User: The target is pseudoazurin, from Hyphomicrobiales, and the binder is a 68-residue minibinder.
Target sequence: MMSTDPNDPSVAMSFVPAFLKIEKGDTVIFEATQKGHNSATKKGMLPDGAKKWNGRINKSIEVTFDTDGTYGYFCVPHYSVGMVGLILVGDYSVNLEEARKVKQRGKAKKAFNALFEQADALK
Starting binder, the first reference: SRKRRLFRRLRDFAAELAANGFVSEDFADFRDFAEENADDMTDEMIEAAEYGLREFQRALAAKLRALQ

The predicted pose of the binder on its target:
Amino acid sequence: MMSTDPNDPSVAMSFVPAFLKIEKGDTVIFEATQKGHNSATKKGMLPDGAKKWNGRINKSIEVTFDTDGTYGYFCVPHYSVGMVGLILVGDYSVNLEEARKVKQRGKAKKAFNALFEQADALK
Amino acid sequence: SRKRRLFRRLRDFAAELAANGFVSEDFADFRDFAEENADDMTDEMIEAAEYGLREFQRALAAKLRALQ
């Protein structure tokens, strides 16, 4: 879900939820509930064999996850303000450390660090 | 090309911020991110980046109006 929460300014420019644990075969809908957002895979933050996605700005997209792994993604206009997300699919350990090592910038680095801490808490 | 125009506009906006005495770490990170991904940008990503630049431009315009 791609939204700015008008009732909570601290949730502005965020995916809701930004952290998901799902199973192979599950589908995630990136709903365009507020203007100004898209969802795109972060280079190097997907398992081998998985397809990248690149949603158009302001358009909802639906992604079905057929490959176990750790998937990092972001909103292009708002990467710099930390609008990022992490989806863990099935046996996500297969590329967790590779995804963690991908270089991030500024507020996105802090946001991904917090997301990876959530992933670590599952194990 | 659309991509070359985007990067020219990013450069021009950086100069506009500097000319008005503003420093925006968020814009600097945005521009650096776009530059790092330039070879991999799809049309969808370029469109989204153009949207992001317009948001930064509107924010500067609002700051300048508030100073009047």
The structures are computed models, and whether each swap helps, hurts or leaves binding alone was also judged by computation, not measured. Take E47R first. E47 is in the binder's helix 3, where it forms a salt bridge with the target's R56 and packs against the target's I57. Does the E47R variant gain or lose affinity for the target?

Model: It is predicted to lose affinity, so the reference stays as it was. In the model, R47 keeps no lasting contact with the target, and its neighbour A48 no longer packs against the target's P77. The likely reason is charge: the swap puts a positive side chain where a negative one had been paired with the positive R56.

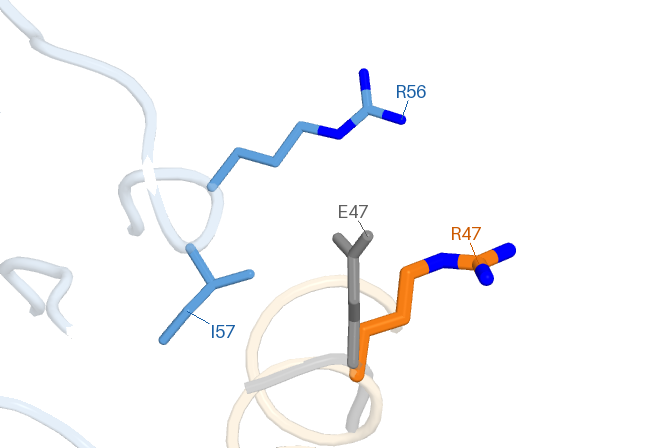
E47R in close-up, with the old side chain in gray, the new one in orange and the target's R56 and I57 in blue. In every panel, a dashed line is a polar contact in that particular model; a bond that most other predictions lack is treated as absent in the text.

User: Next is G52M, also in helix 3. G52 has no side chain and only grazes the target's P77. Is methionine there a favourable change for binding?

Model: No, it is predicted to be strongly unfavourable, and the reference is unchanged. The model can't place this candidate against the target with any confidence, so its contacts can't be read. A plausible explanation is size: a long side chain may not fit where glycine left the helix bare beside the target.

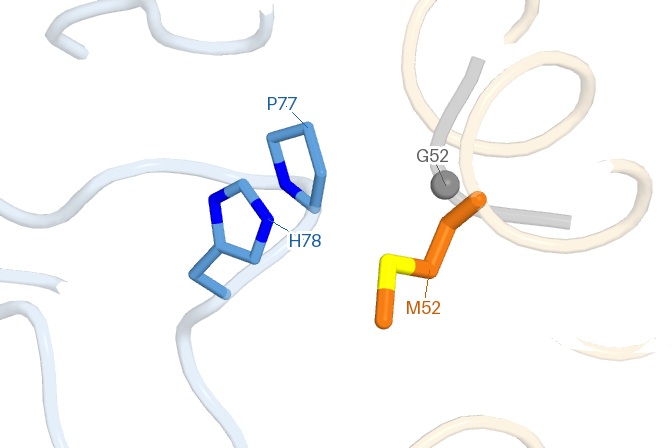
G52M in close-up, with the target's P77 and H78.

User: E44, near the start of helix 3, packs against the target's R56. Would E44R strengthen how the binder grips the target?

Model: No, binding is expected to stay roughly where it was, and the swap isn't carried forward. R44's side chain hydrogen-bonds to the backbone of the target's N54 and packs on both N54 and R56, though it also brings a like charge close to R56. Nearby, the binder's M45 gives up its packing on N54. Perhaps the new hydrogen bond offsets the repulsion between the two arginines.

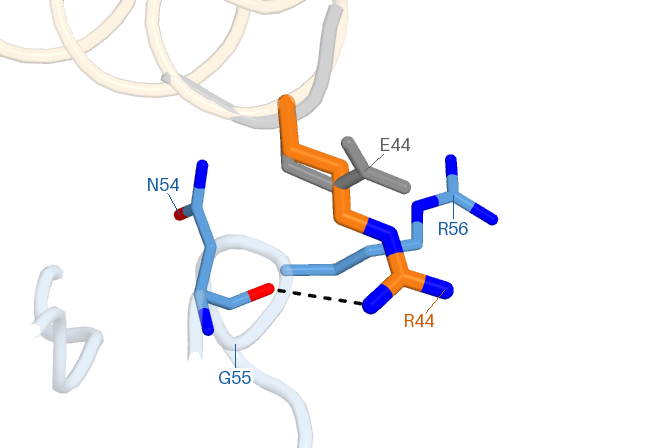
E44R in close-up, with the target's N54, G55 and R56.

User: Now helix 2. A34 has no lasting contact with the target. Tell me whether A34L gains or loses affinity.

Model: It is predicted to gain affinity, so A34L joins the reference. The contacts explain little of this. L34 only just reaches the target's V76, and M45 loses its packing on N54. The larger nonpolar side chain may suit the nonpolar valine, but so light a touch is thin evidence.

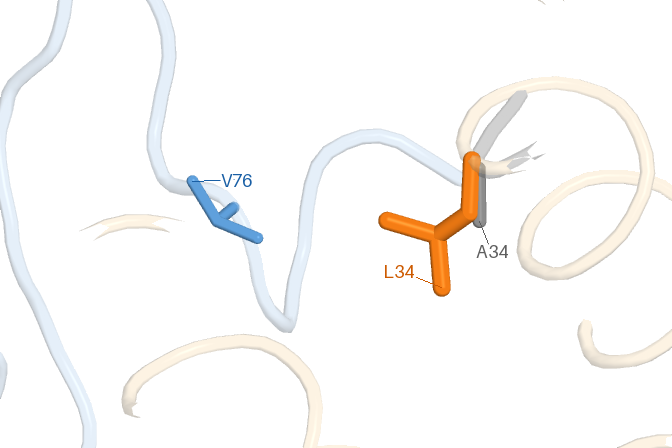
A34L in close-up, with the target's V76.

User: With A34L in place, consider L67A, almost at the end of helix 3. L67 has no lasting contact with the target. Is the swap favourable for binding?

Model: Neutral, by prediction: neither favourable nor harmful, and the reference keeps L67. A67 has no lasting contact with the target either. That fits a position that plays no direct part in the interface.

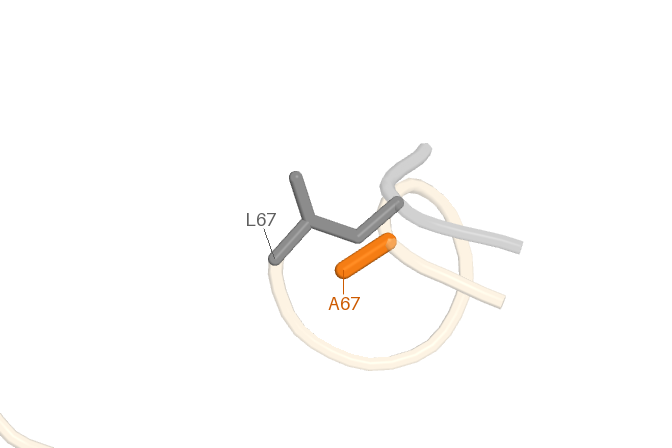
L67A in close-up, where no target residue is near enough to be drawn.

User: F30 in helix 2 packs against the target's P77. Would F30Y, which adds a hydroxyl group to the ring, strengthen the grip?

Model: Not noticeably; predicted binding stays about level, and F30 remains. Y30 still packs on P77, while the binder's D26 loses its packing on the target's V81. Both side chains offer an aromatic ring to the proline, which probably explains why they come out alike.

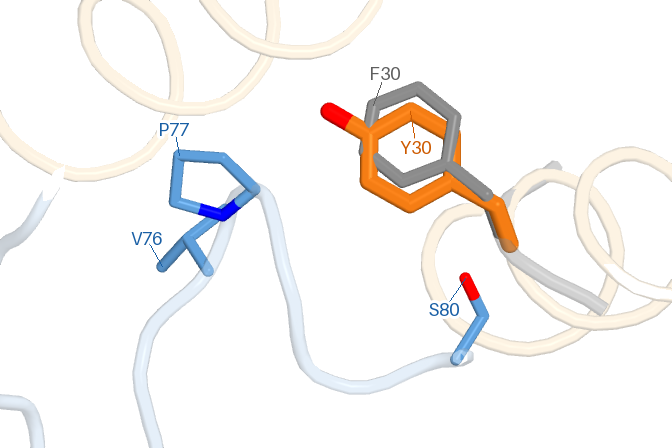
F30Y in close-up, with the target's V76, P77 and S80.

User: N37 lies towards the end of helix 2 and makes only slight contact with the target's K43. Does N37E gain or lose affinity?

Model: It is predicted to gain a great deal of affinity, and N37E becomes part of the reference. E37 forms a salt bridge with the target's K42 and packs on K43 and F74. Around it, F33 now packs on the target's V76, the backbone of E36 hydrogen-bonds to K43, and T42 packs on N54, while D26 loses its packing on V81. The likely reason is the new negative charge, placed beside two of the target's lysines.

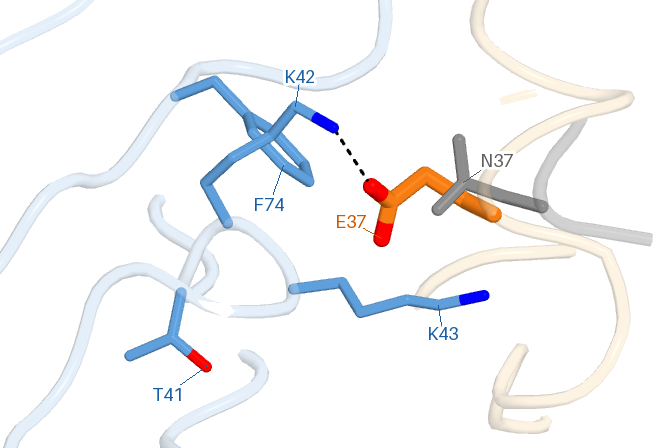
N37E in close-up, with the target's T41, K42, K43 and F74.

User: Back to E44, which in the current reference packs on the target's N54 and R56. Is E44Y a favourable change?

Model: It is predicted to be neutral, so E44 stays. Y44 packs on the same two target residues, and the binder's E47 adds packing on R56. Since the direct contacts are unchanged, this position doesn't seem to depend on a negative charge.

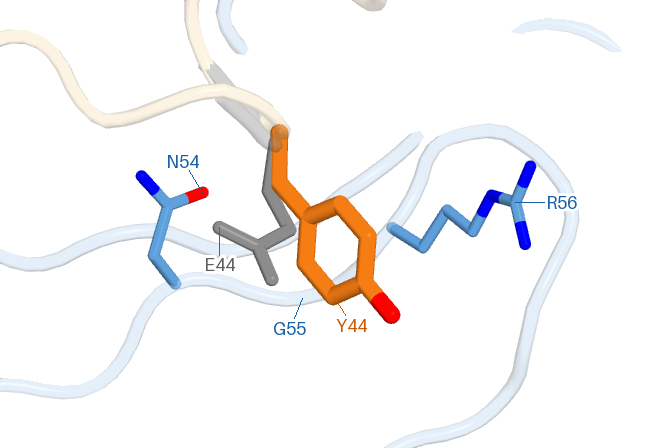
E44Y in close-up, with the target's N54, G55 and R56.

User: F33, in the middle of helix 2, packs on the target's F74, V76 and Y79. Would F33M, which trades the aromatic ring for a flexible chain, strengthen the grip?

Model: Yes, the grip is predicted to strengthen, and F33M enters the reference. M33 still packs on F74 and Y79 but no longer on V76. Elsewhere, D26 gains packing on the target's S80, D29 shifts its packing from S80 to R105, and M45 loses F74. These contacts don't clearly account for the gain. At most, they show that a flexible nonpolar side chain can replace the ring here.

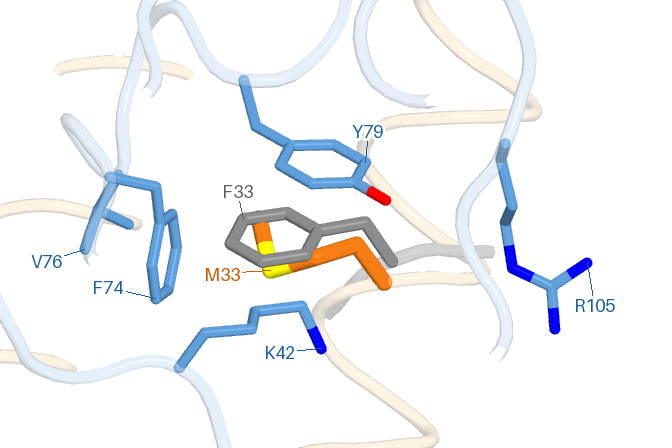
F33M in close-up, with the target's K42, F74, V76, Y79 and R105.

User: D40 sits in the loop between helices 2 and 3, and in the present reference it makes only light contact with the target's K43 and K52. Does D40N gain or lose affinity?

Model: Neither; affinity is predicted to hold about steady, and D40 is kept. N40 hydrogen-bonds to K52 through both its backbone and its side chain, and the neighbouring D39 forms a salt bridge with K43. Those polar contacts may make up for the negative charge lost at position 40.

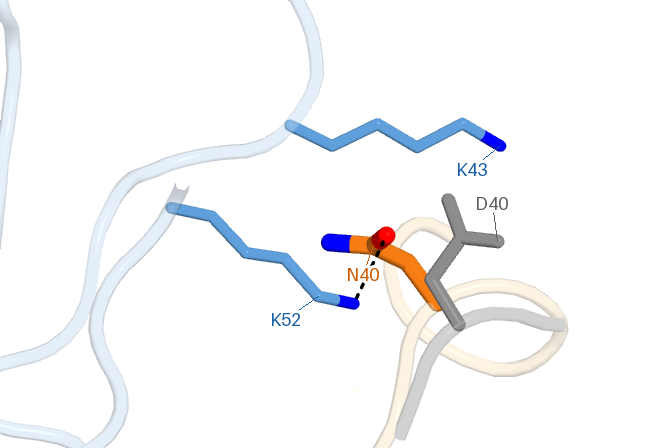
D40N in close-up, with the target's K43 and K52.

User: E55, further along helix 3, hydrogen-bonds to the target's H78. Is E55W, a large aromatic in place of a charged side chain, favourable for binding?

Model: It is predicted to be unfavourable, so the reference keeps E55. W55 packs on H78 and on the target's P9, but the hydrogen bond is gone, and D26 loses its packing on S80. The broader packing apparently doesn't repay the lost polar contact.

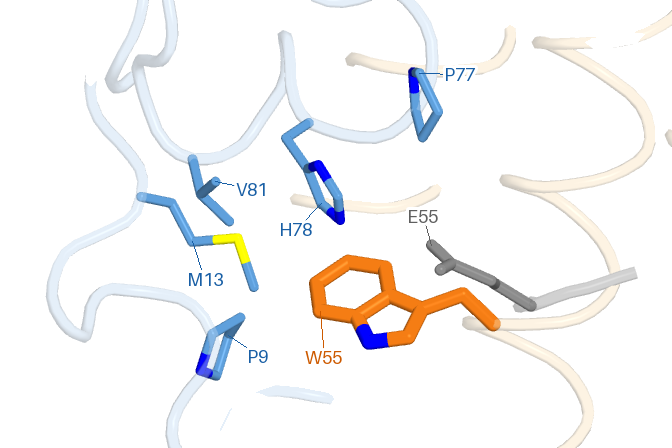
E55W in close-up, with the target's P9, M13, P77, H78 and V81.

User: M45 in helix 3 packs on the target's N54. Would M45S, much shorter and more polar, strengthen the grip?

Model: No, predicted binding is about the same, and M45 stays. S45 also packs on N54. Nearby, E37 gains packing on the target's K42, and D40 on K43 and K52. The likeliest reading is that contact with the polar N54 doesn't require a long nonpolar side chain.

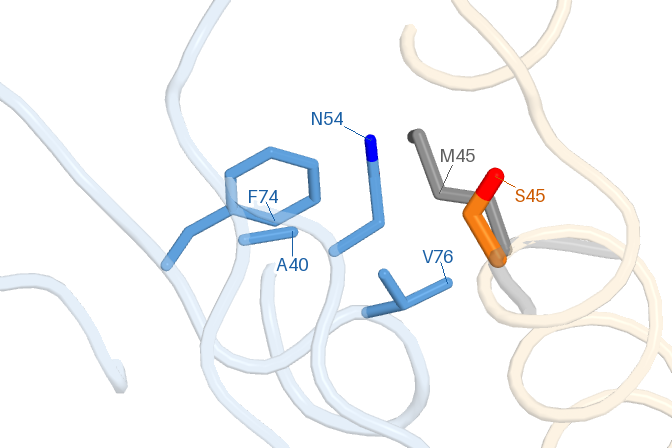
M45S in close-up, with the target's A40, N54, F74 and V76.

User: At the same position, does M45L, which stays nonpolar but is branched, gain or lose affinity?

Model: Neither, according to the prediction, and the reference is unchanged. L45 packs on N54 and adds the target's A40, while E47 gains packing on R56. With serine and leucine both level with methionine, position 45 looks tolerant of size and polarity alike.

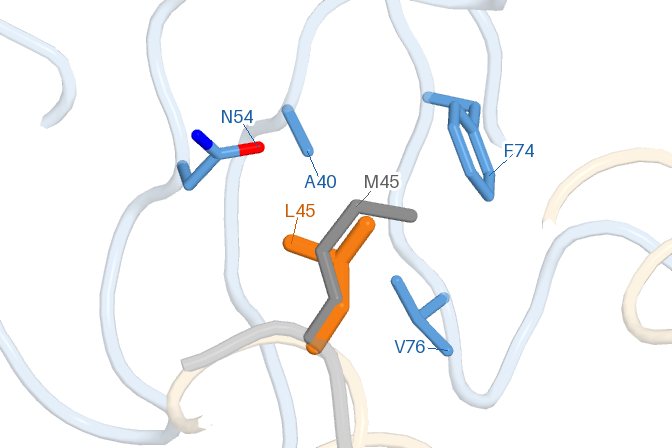
M45L in close-up, with the target's A40, N54, F74 and V76.

User: A48, one of the small residues of helix 3, packs on the target's I57 and V76. Is A48M, with its longer nonpolar side chain, favourable for binding?

Model: No, it is predicted to be unfavourable, and A48 remains. M48 actually touches more of the target, packing on N38, R56, I57 and V76. M45 also gains F74 and V76, and the backbone of D40 hydrogen-bonds to K52. Against that, T42 loses its packing on N54 and E47 its packing on I57. The added bulk may disturb neighbouring contacts that matter more than the ones it gains.

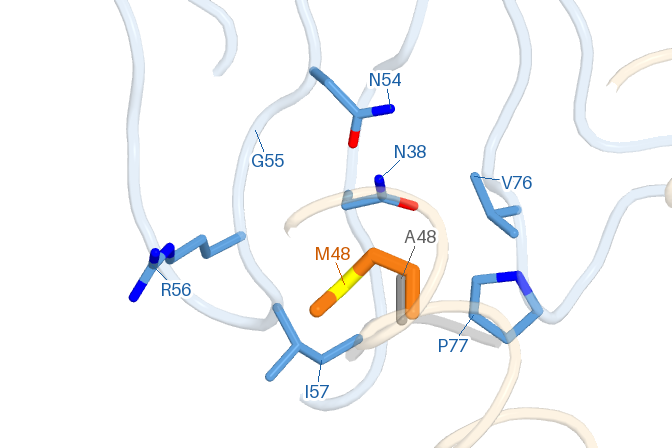
A48M in close-up, with the target's N38, N54, G55, R56, I57, V76 and P77.

User: D32 in helix 2 packs on the target's R105 and forms a salt bridge with it. Would D32Q, which is polar but uncharged, strengthen the grip?

Model: No, binding is predicted to stay much as it was, and D32 is retained. Q32 still packs on R105 and replaces the salt bridge with a hydrogen bond. Keeping a polar partner for the arginine may be enough here, even without the charge.

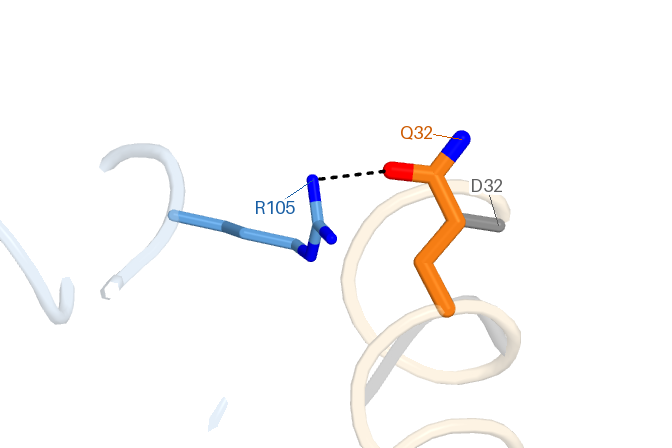
D32Q in close-up, with the target's R105.

User: E44 again, still packing on the target's N54 and R56. Does E44A, which cuts the side chain back to a stub, gain or lose affinity?

Model: Neither; the predicted affinity is essentially unchanged, so E44 stays. A44 still packs on both N54 and R56. The long, charged side chain therefore seems to add little at this position.

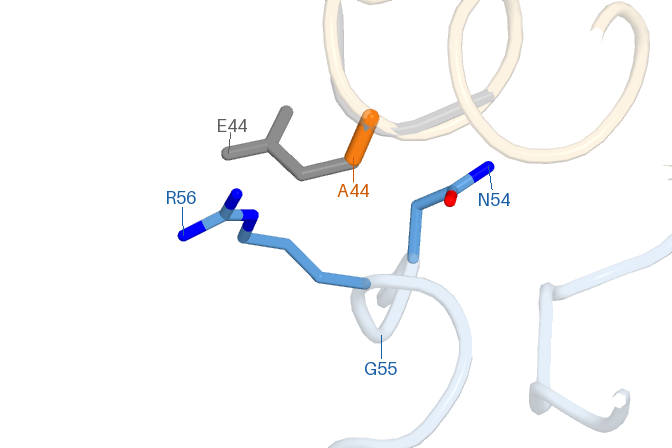
E44A in close-up, with the target's N54, G55 and R56.

User: E44Y was tried before F33M joined the reference. Against the present reference, where E44 has the same two contacts, is it favourable?

Model: It is again predicted to be neutral, and E44 is kept. Y44 packs on N54 and R56 as before. Around it, the backbone of D40 hydrogen-bonds to the target's K52, T42 exchanges its packing on N54 for a hydrogen bond, and M45 gains V76. The ring probably just takes over the glutamate's contacts, with either residue at position 33.

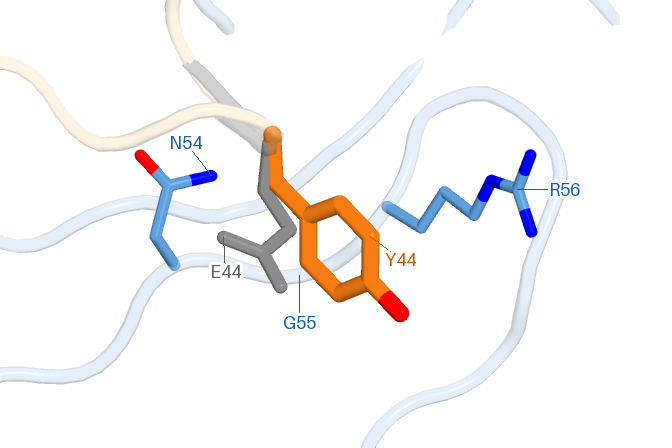
E44Y on the newer reference in close-up, with the target's N54, G55 and R56.

User: Return to A48, which packs on the target's I57 and V76. Would A48L, nonpolar and bulkier than alanine, strengthen the grip?

Model: No, it is predicted to weaken it, and the reference keeps A48. L48 packs on N38, I57, V76 and P77, and M45 gains V76. Yet T42 loses N54, E44 loses R56 and E47 loses I57. As with methionine, the larger side chain wins contacts of its own while its neighbours lose theirs, so crowding is a reasonable inference.

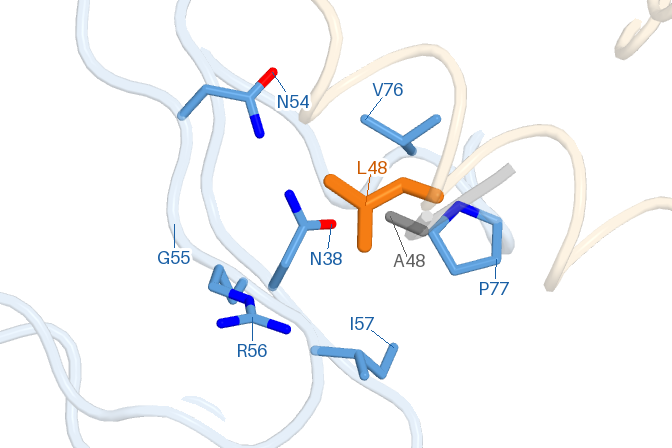
A48L in close-up, with the target's N38, N54, G55, R56, I57, V76 and P77.

User: D40, in the loop, still makes only light contact with the target's K43 and K52. Does D40E, the same charge on a longer side chain, gain or lose affinity?

Model: Neither; affinity is predicted to stay about level, and D40 remains. E40 forms a salt bridge with K52 and packs on K43, while D39 forms a salt bridge with K43. The extra reach probably explains the closer contact with the lysines, but the contacts don't show why that brings no predicted gain.

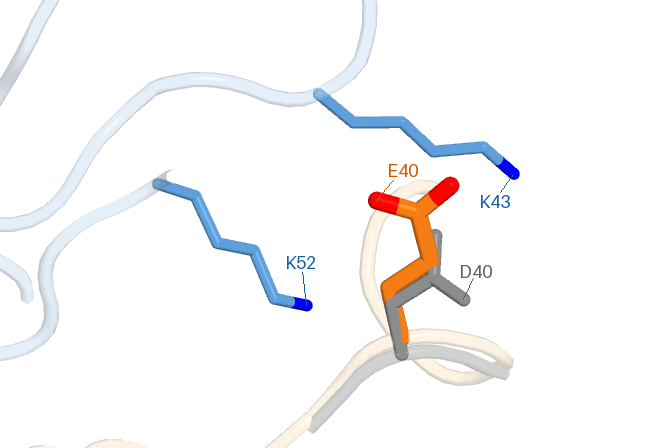
D40E in close-up, with the target's K43 and K52.

User: Where does that leave the reference, and what does this target want from a binder?

Model: The best design overall is the current reference, which carries A34L, N37E and F33M. It is predicted to bind far better than the starting binder.
Final binder: SRKRRLFRRLRDFAAELAANGFVSEDFADFRDMLEEEADDMTDEMIEAAEYGLREFQRALAAKLRALQ

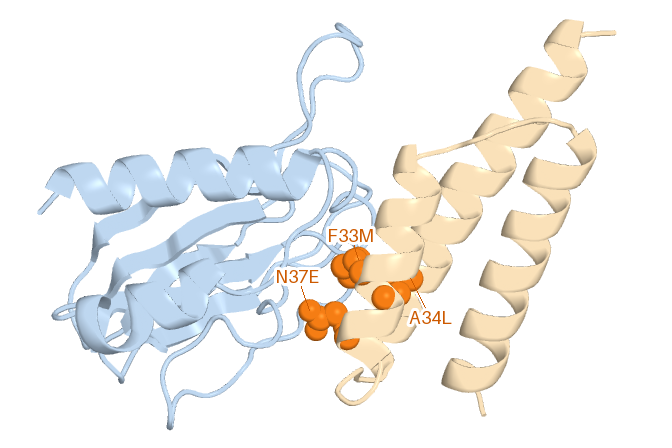
The whole final complex, with the target in pale blue, the binder in pale orange and the side chains that differ from the start as orange spheres.

The predictions favor matching the target's positive charges with acidic side chains, above all at position 37, where glutamate meets K42 and K43. E47 pairs with R56, and reversing its charge is predicted to hurt. E36 and D32 both pair with R105, though glutamine does as well as aspartate at 32. More charge contact isn't always better: at position 40, aspartate, asparagine and glutamate come out level.

The nonpolar part of the target, around F74, V76, P77 and Y79, favors methionine over phenylalanine at 33 and an aromatic at 30, where phenylalanine and tyrosine are equivalent. Leucine at 34 also helps, for reasons the contacts leave unclear.

Helix 3 needs restraint where it runs close to the target. Position 48 favors small alanine, since methionine and leucine both do worse despite touching more of the target. Position 52 favors glycine over methionine, the only alternative tried. At 55, glutamate's hydrogen bond to H78 is worth more than tryptophan's packing.

Positions 44 and 45 touch the target but tolerate very different side chains, and alanine does as well as leucine at 67, away from the interface. D26 and Y51 also make contacts in the final model, but no swap tested them, so their importance remains open. The main things to avoid are a positive charge at 47 and added bulk at 48 or 52.